The target is a DUF4625 domain-containing protein from Ignavibacterium, possibly just one domain of it. Its site is a face of β-strands and an adjoining loop, mixing aromatic, polar and acidic side chains. The binder is a 113-residue nanobody.

Target sequence: MRKVILFTLTVLLFTACSKKEEKFEAFSTEAFAYDLDGSWEVNATVRIKGFNQIVDKETGNYAATISLVVDLVKPDSSVEAGKFSYVHTETSKEKISDVGLEAQFTLDSTYQEGIYKIIFHIKDANSDNQTSIETDLELSK

Starting nanobody: DVQLQASGGGSVQAGGSLRLSCVASQNISIFKATGWYRQVPGSQRERVALIWEDRAYYAGSVEGRFTISRDNAKNSIYLQMNNLKPEDSAVYYCRAGARRGYWGQGTQVTVSS

Here is the predicted structure of the unmutated complex.
Amino acid sequence: MRKVILFTLTVLLFTACSKKEEKFEAFSTEAFAYDLDGSWEVNATVRIKGFNQIVDKETGNYAATISLVVDLVKPDSSVEAGKFSYVHTETSKEKISDVGLEAQFTLDSTYQEGIYKIIFHIKDANSDNQTSIETDLELSK
Amino acid sequence: DVQLQASGGGSVQAGGSLRLSCVASQNISIFKATGWYRQVPGSQRERVALIWEDRAYYAGSVEGRFTISRDNAKNSIYLQMNNLKPEDSAVYYCRAGARRGYWGQGTQVTVSS
């Protein structure tokens, strides 16, 4: 009477059901604009976690690749797409917990003071995951 | 109201170094964004370096040569400029703040070949 085979099978099913993957998620947004006497310098940041990472078999390094596209929403709600874009690659000897992304672009003097929005469109190049997040941007002198 | 006083500019030969300092009249720890900008006459002021919270960002033309730092205890922002080139010649300005930004008075940097 020393075989609890049925209990071990039940425990394996529970451990399989409790396994969770980290969600691909954008967080901690911020945006501001500097008046540069005839233009606006827009600065916007966002952090990303839950992306897939590739391990280089020769070095053991982890690599994450994330694309960012930034849209601008004007006070009249019209959208200017693709004000900034780039593909970020980060490498590390250890597994990467999150990455920070920065967008910087210029708006000319025709952009009036007011409350705008920044939309971050983010894609994980190592999966099918994508997400978006927005933050307010004030243009004021 | 915050006042910023920049100093440390001067004339130097190419390949030389300078350290710019910017002292704030109030505690700079309240600002999430602090940075250095430069301007050549007739051109737009351009960002050289930015500290946003605890991360530093650099213009590509100065990456690896310039280092921005911040000392909250001394209310100061610094720019260490190494391996200076003639194209680094400009008036350098410090800035603090994100939405309501404050500018320092400029300090001239002149790099001769």

Every structure and every change in binding here is computed, not measured in the lab. Residues are numbered sequentially along each chain, not by an antibody scheme. Edits are always to the binder, and each variant is compared with the template, the best design so far.

## Variant 1: Leu50→Pro/Trp52→Leu

In CDR2, Leu50 only grazes the target, while Trp52 hydrogen-bonds to target Glu30 and lies against Phe32 and Asn43 through Thr45. Does this pair make a better or a worse binder?

Prediction: A much better one, and it becomes the template. The pose shifts: Pro50 meets target Gln104, and Leu52 sits against Asn43, Thr45 and Glu102. Binder Lys32 gains contacts with target Phe32 and Thr45. Less bulk may let the nanobody settle differently, though this comparison cannot divide the credit.

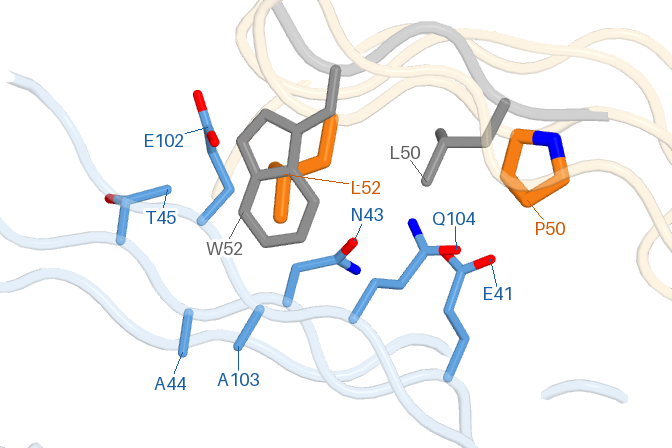
Leu50→Pro/Trp52→Leu near target Asn43, Thr45 and Gln104, with the old binder laid onto the new pose, old side chains gray, new ones orange and target residues blue. In every panel, a dashed line is a polar contact in that particular model; a bond that most other predictions lack is treated as absent in the text.

## Variant 2: Pro50→Leu/Arg55→Glu

Pro50 rests on target Gln104, and Arg55, also in CDR2, on Tyr86. Does this variant bind more tightly than the template?

Prediction: No, far less tightly, with no reliable pose. Leucine may undo the new fit, or glutamate may be repelled by the acidic surface.

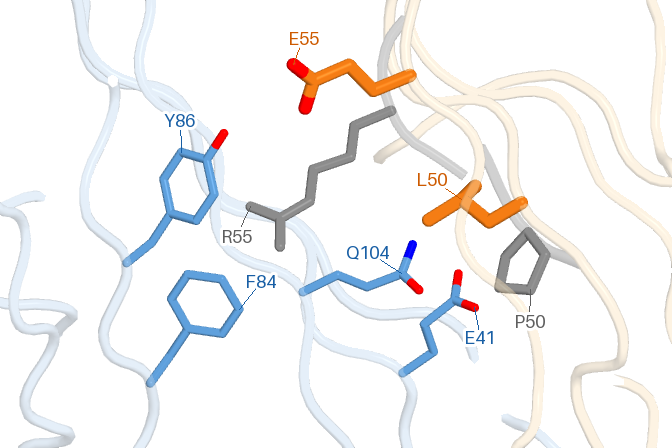
Pro50→Leu/Arg55→Glu laid onto the template's pose, near target Tyr86 and Gln104.

## Variant 3: Tyr57→Arg

Tyr57 of CDR2 lies against target Phe84 and Gln104. Is arginine worth it?

Prediction: Probably, yes. Binding is expected to improve, and Arg57 joins the template. It keeps the Phe84 contact and hydrogen-bonds to the backbone of target Glu102. A flexible polar side chain may reach a partner that the rigid ring misses.

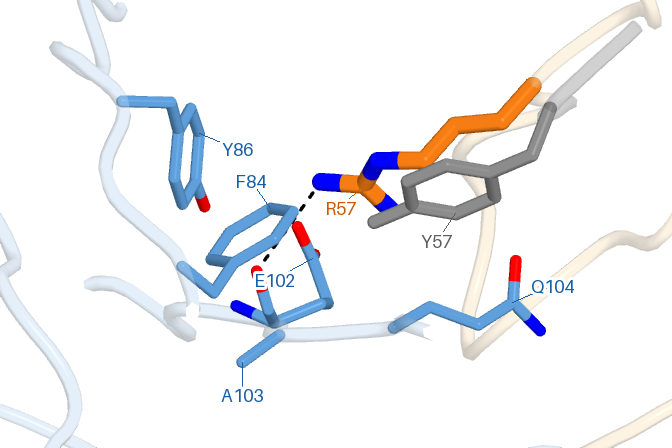
Tyr57→Arg beside target Phe84, Glu102 and Gln104.

## Variant 4: Leu52→Thr

Leu52 now nestles among target Asn43, Thr45, Glu102 and Gln104. Is threonine an upgrade?

Prediction: No, a steep downgrade, without a dependable pose. The neighbors are polar, but their carbon atoms offer a packing surface that threonine may be too short to cover.

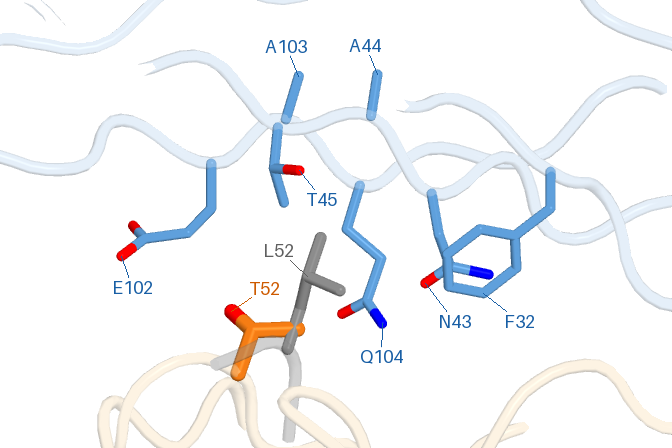
Leu52→Thr laid onto the template's pose, near target Asn43, Thr45 and Glu102.

## Variant 5: Leu52→Phe/Arg57→Gly

Leu52 occupies that same patch, while Arg57 touches target Phe84 and the Glu102 backbone. Should affinity rise?

Prediction: No, a large decrease is expected, and the pose is uncertain. The ring may crowd the patch, and glycine has no side chain to replace arginine's. Either could be responsible.

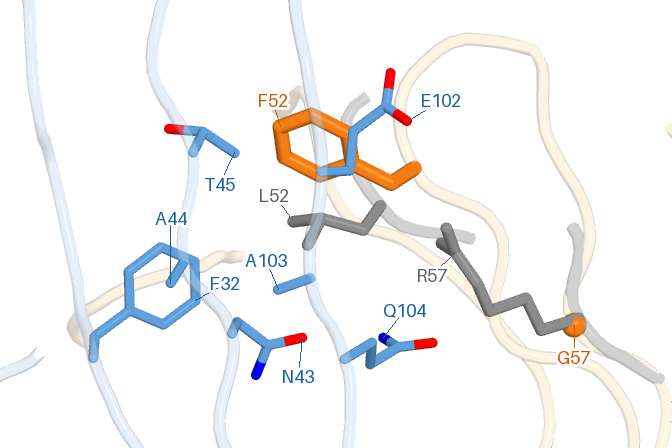
Leu52→Phe/Arg57→Gly laid onto the template's pose, near target Thr45, Glu102 and Gln104.

## Variant 6: Gly97→Leu/Arg99→Tyr

In CDR3, Gly97 brushes target Tyr34, and Arg99 skims Glu30 through Phe32 and Tyr34. Do these edits help or hurt?

Prediction: They hurt badly, and no convincing pose emerges. Such light contacts do not explain the loss, though the loop's shape may change.

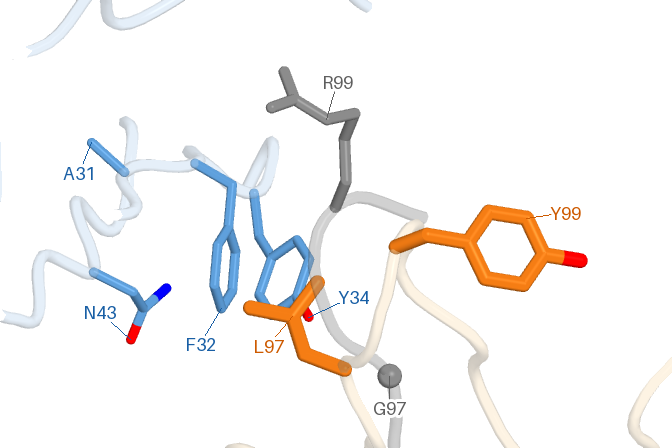
Gly97→Leu/Arg99→Tyr laid onto the template's pose, near target Phe32 and Tyr34.

## Variant 7: Arg57→Asn

Arg57 leans on target Phe84 and bonds to the Glu102 backbone. Does asparagine give a tighter grip?

Prediction: No, about as tight, so Arg57 stays. Asn57 hydrogen-bonds to target Gln104, while binder Arg55 takes over the bond to the Glu102 backbone. This suggests that hydrogen bonding matters more here than positive charge.

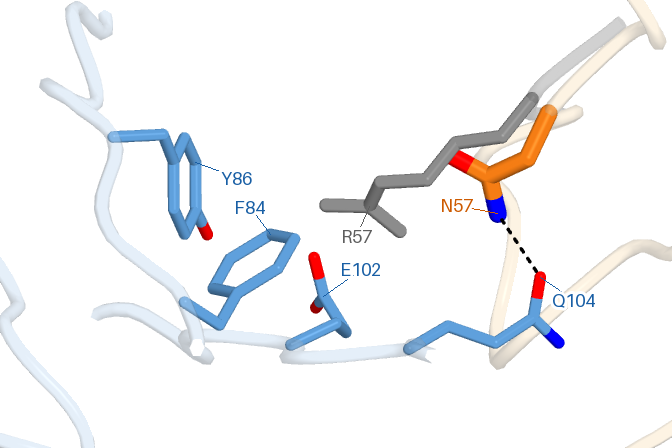
Arg57→Asn beside target Phe84, Glu102 and Gln104.

## Variant 8: Leu52→Trp

Leu52 lies between target Thr45 and Gln104, among others. Is restoring the original tryptophan worth it?

Prediction: Probably not; binding is expected to fall sharply, with no trustworthy pose. Tryptophan fits the starting arrangement but seems too bulky for this one, so leucine matters in its own right.

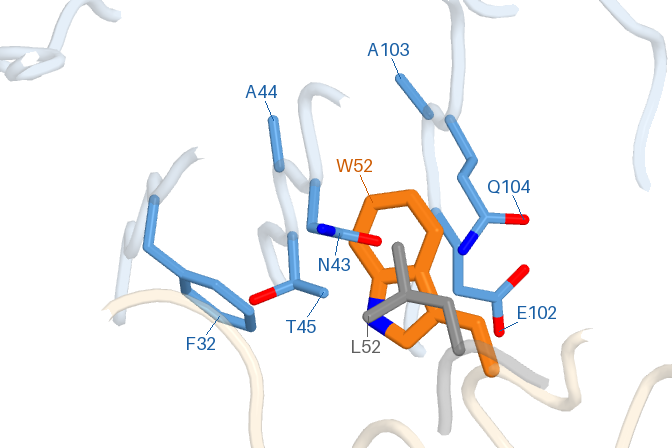
Leu52→Trp laid onto the template's pose, near target Asn43, Thr45 and Gln104.

## Variant 9: Pro50→Asn/Leu52→Met

Both old residues touch target Gln104, and Leu52 also covers Asn43, Thr45 and Glu102. Is this an upgrade?

Prediction: No, a major downgrade. Asn50 hardly reaches Gln104, and Met52 keeps only Thr45 and Glu102. Binder Lys32 loses its salt bridge to target Glu30 and its hold on Phe32 and Thr45. A looser CDR2 fit may unsettle CDR1 too.

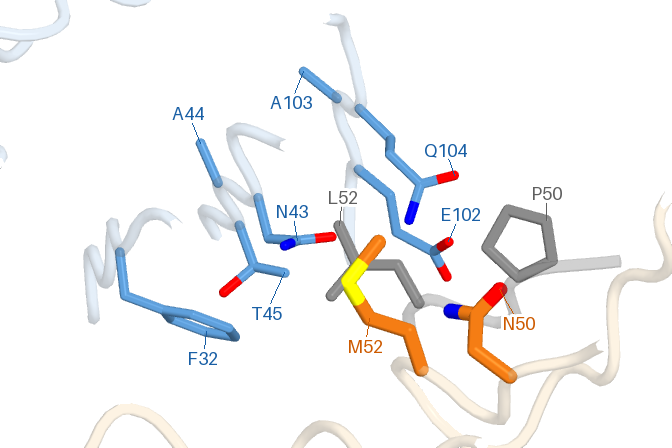
Pro50→Asn/Leu52→Met beside target Thr45, Glu102 and Gln104.

## Variant 10: Leu52→Tyr/Arg99→Lys

Leu52 fills the patch by target Thr45, while Arg99 sits lightly near Phe32. Is higher affinity expected?

Prediction: No, much lower, and the binder finds no clear placement. Lysine preserves the charge and tyrosine adds bulk, so crowding is plausible, but neither edit is isolated.

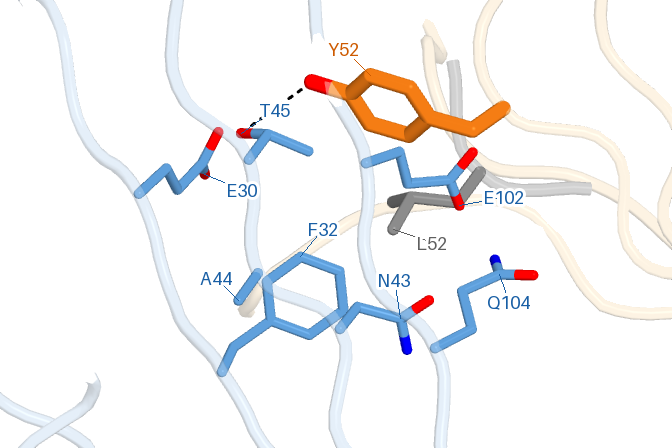
Leu52→Tyr among target Asn43, Thr45 and Glu102.

## Variant 11: Arg99→Gly

Arg99 makes only glancing contact around target Phe32. Is the binder better or worse without this side chain?

Prediction: Much worse. Gly99 also stays at the margin, but binder Ala98 loses its backbone hydrogen bond to target Tyr34, and binder Arg47 leaves target Leu36. Arginine may help position CDR3.

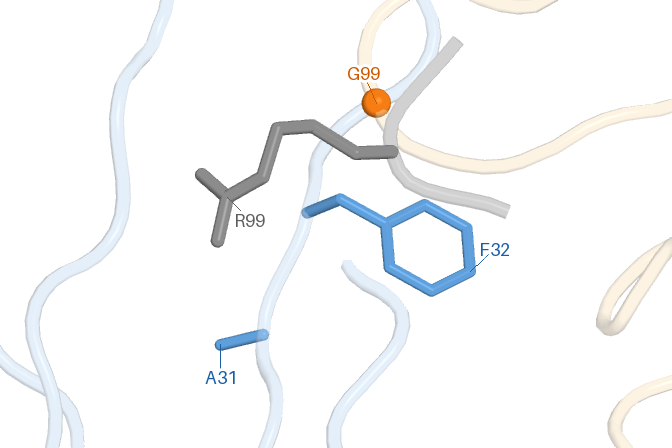
Arg99→Gly beside target Ala31 and Phe32.

## Variant 12: Arg99→Met

Arg99 lies loosely near target Glu30 and Tyr34. Does a long, uncharged replacement bind more tightly?

Prediction: No, far less tightly. Met99 makes little contact, and the same Ala98 and Arg47 interactions disappear from the binder. Length alone seems insufficient; arginine's charged tip may support the loop or favor the acidic surroundings.

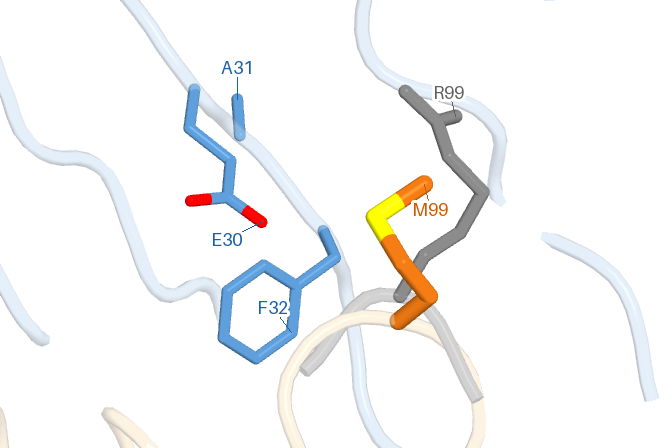
Arg99→Met beside target Glu30, Ala31 and Phe32.

## Variant 13: Pro50→Ile/Arg99→Tyr

Pro50 contacts target Gln104, and Arg99 hovers by Phe32. Are two larger or more hydrophobic residues worth trying?

Prediction: Probably not; a large loss is expected, with the pose unresolved. Removing Arg99 could suffice, so this says little about isoleucine.

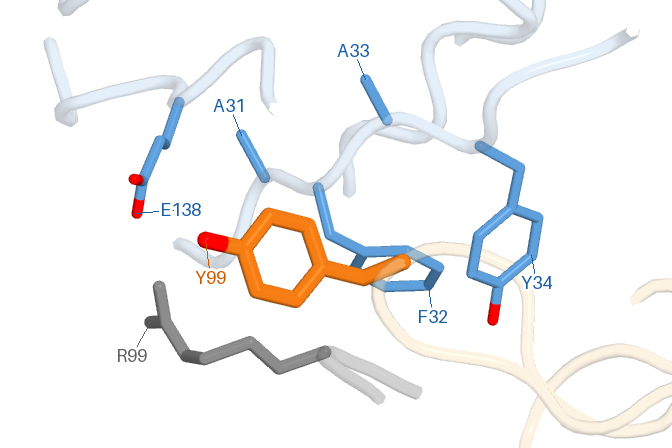
Arg99→Tyr laid onto the template's pose, near target Phe32, Tyr34 and Glu138.

## Variant 14: Leu52→Asp/Arg55→Tyr

Leu52 touches target Glu102. In the current template, Arg55 forms a salt bridge with that glutamate, hydrogen-bonds to His88 and rests on Tyr86. Is the pair an upgrade?

Prediction: No, a severe downgrade, lacking a credible pose. Putting an acid beside Glu102 while removing its positive partner probably works against binding.

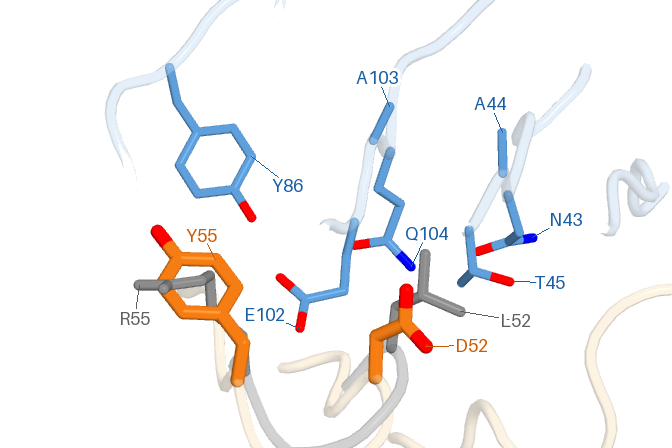
Leu52→Asp/Arg55→Tyr laid onto the template's pose, near target Tyr86 and Glu102.

## Variant 15: Lys32→Arg/Gly97→Ala

Lys32 of CDR1 pairs with target Glu30, hydrogen-bonds to Thr45 and lies on Phe32. Gly97 just reaches target Tyr34. Should affinity increase?

Prediction: No, a large drop is expected. Arg32 keeps the polar links but loses Phe32, while Ala97 presses against Tyr34. These modest changes do not readily explain so large a fall.

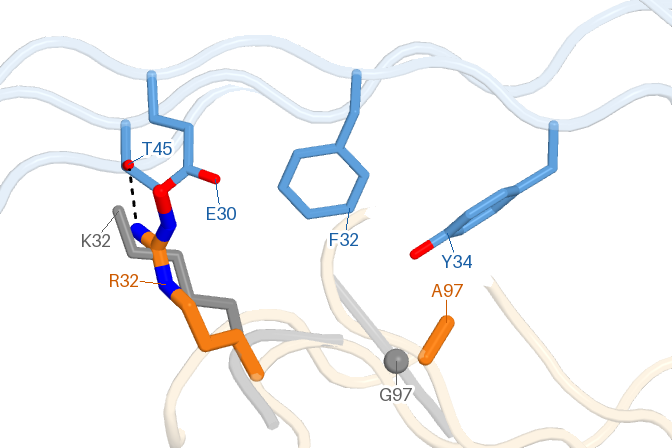
Lys32→Arg/Gly97→Ala beside target Glu30, Phe32, Tyr34 and Thr45.

## Variant 16: Gly97→Glu/Gly101→Asp

Both CDR3 glycines have only faint contact with target Tyr34. Do acids make a better or a worse binder?

Prediction: A far worse one, with no settled pose. The loop may need glycine's backbone freedom, and the acidic target may repel the added charge.

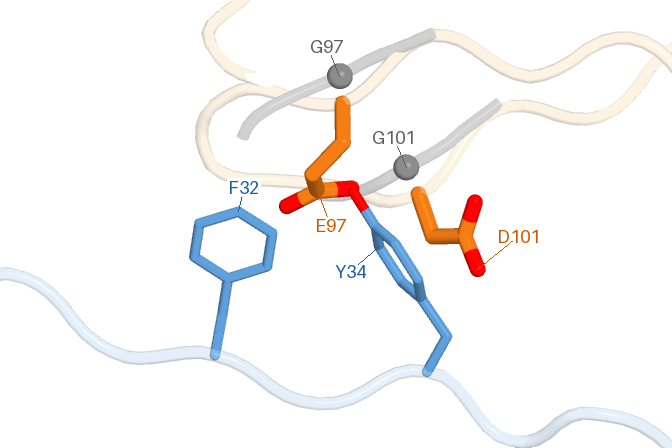
Gly97→Glu/Gly101→Asp near target Phe32 and Tyr34.

## Variant 17: Pro50→Leu/Leu52→Asp

Pro50 and Leu52 share target Gln104, with Leu52 also against Glu102. Is binding tighter after these edits?

Prediction: No, much weaker, and the placement is unreliable. Aspartate again trades hydrophobic packing for likely repulsion; leucine's share is unknown.

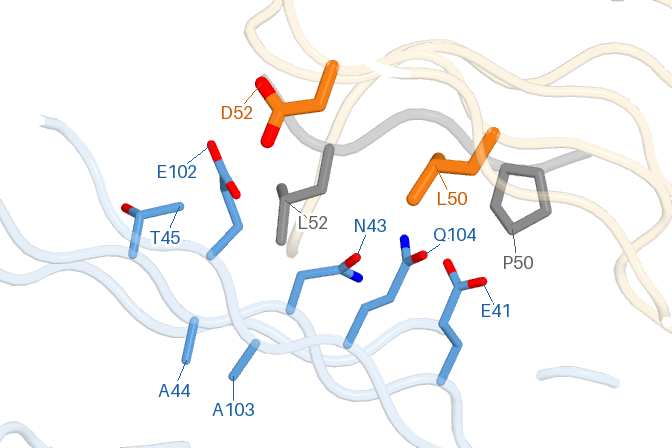
Pro50→Leu/Leu52→Asp laid onto the template's pose, near target Thr45, Glu102 and Gln104.

## Variant 18: Arg95→Val/Arg100→Leu

In CDR3, Arg95 lies against target Tyr34, which Arg100 merely brushes. Are hydrophobic replacements worth it?

Prediction: Probably not; binding is expected to drop steeply, with no firm pose. Valine may fall short of the ring, and losing two positive charges may weaken attraction to the target.

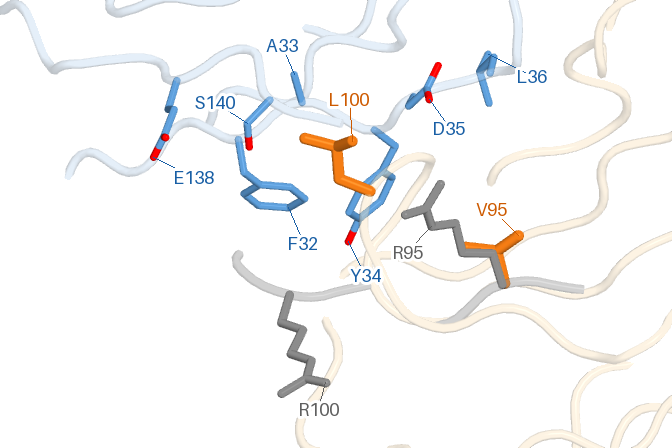
Arg95→Val/Arg100→Leu laid onto the template's pose, near target Tyr34, Asp35 and Glu138.

## What the target wants

The best design is variant 3, carrying Leu50→Pro/Trp52→Leu/Tyr57→Arg. It is predicted to bind far better than the start, with a confidently modelled interface.

Final nanobody: DVQLQASGGGSVQAGGSLRLSCVASQNISIFKATGWYRQVPGSQRERVAPILEDRARYAGSVEGRFTISRDNAKNSIYLQMNNLKPEDSAVYYCRAGARRGYWGQGTQVTVSS

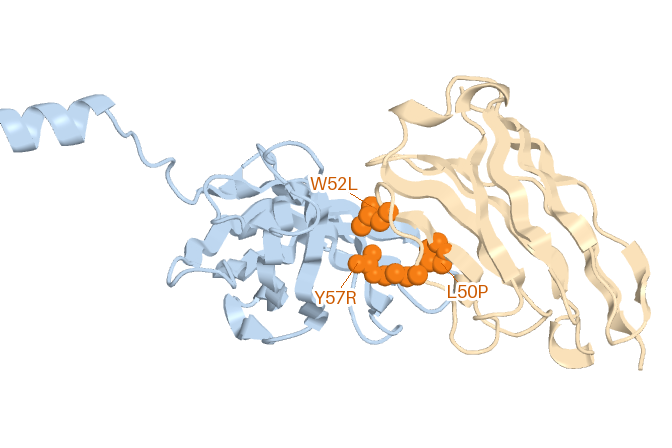
The final complex, with the target pale blue, the binder pale orange and side chains that differ from the start as orange spheres.

In CDR2, the predictions favor a medium-sized hydrophobic residue at 52, with leucine fitting among target Asn43, Thr45, Glu102 and Gln104. They favor keeping Pro50, although it is never tested alone. Position 57 suits a hydrogen-bonding side chain, arginine or asparagine, and Arg55 supplies a positive partner for target Glu102.

Elsewhere, the modelled interface relies on binder Lys32 by target Glu30 and Phe32, and on binder Arg95 and the Ala98 backbone at target Tyr34. The unedited framework residues Tyr37, Arg45, Arg47 and Trp103 gather around target Leu36.

The predictions argue against threonine or tryptophan at 52 and against replacing Arg99, however slight its contacts look. With less certainty, because the edits come in pairs, they also discourage other aromatics at 52, added acids, fewer arginines and side chains in place of the CDR3 glycines.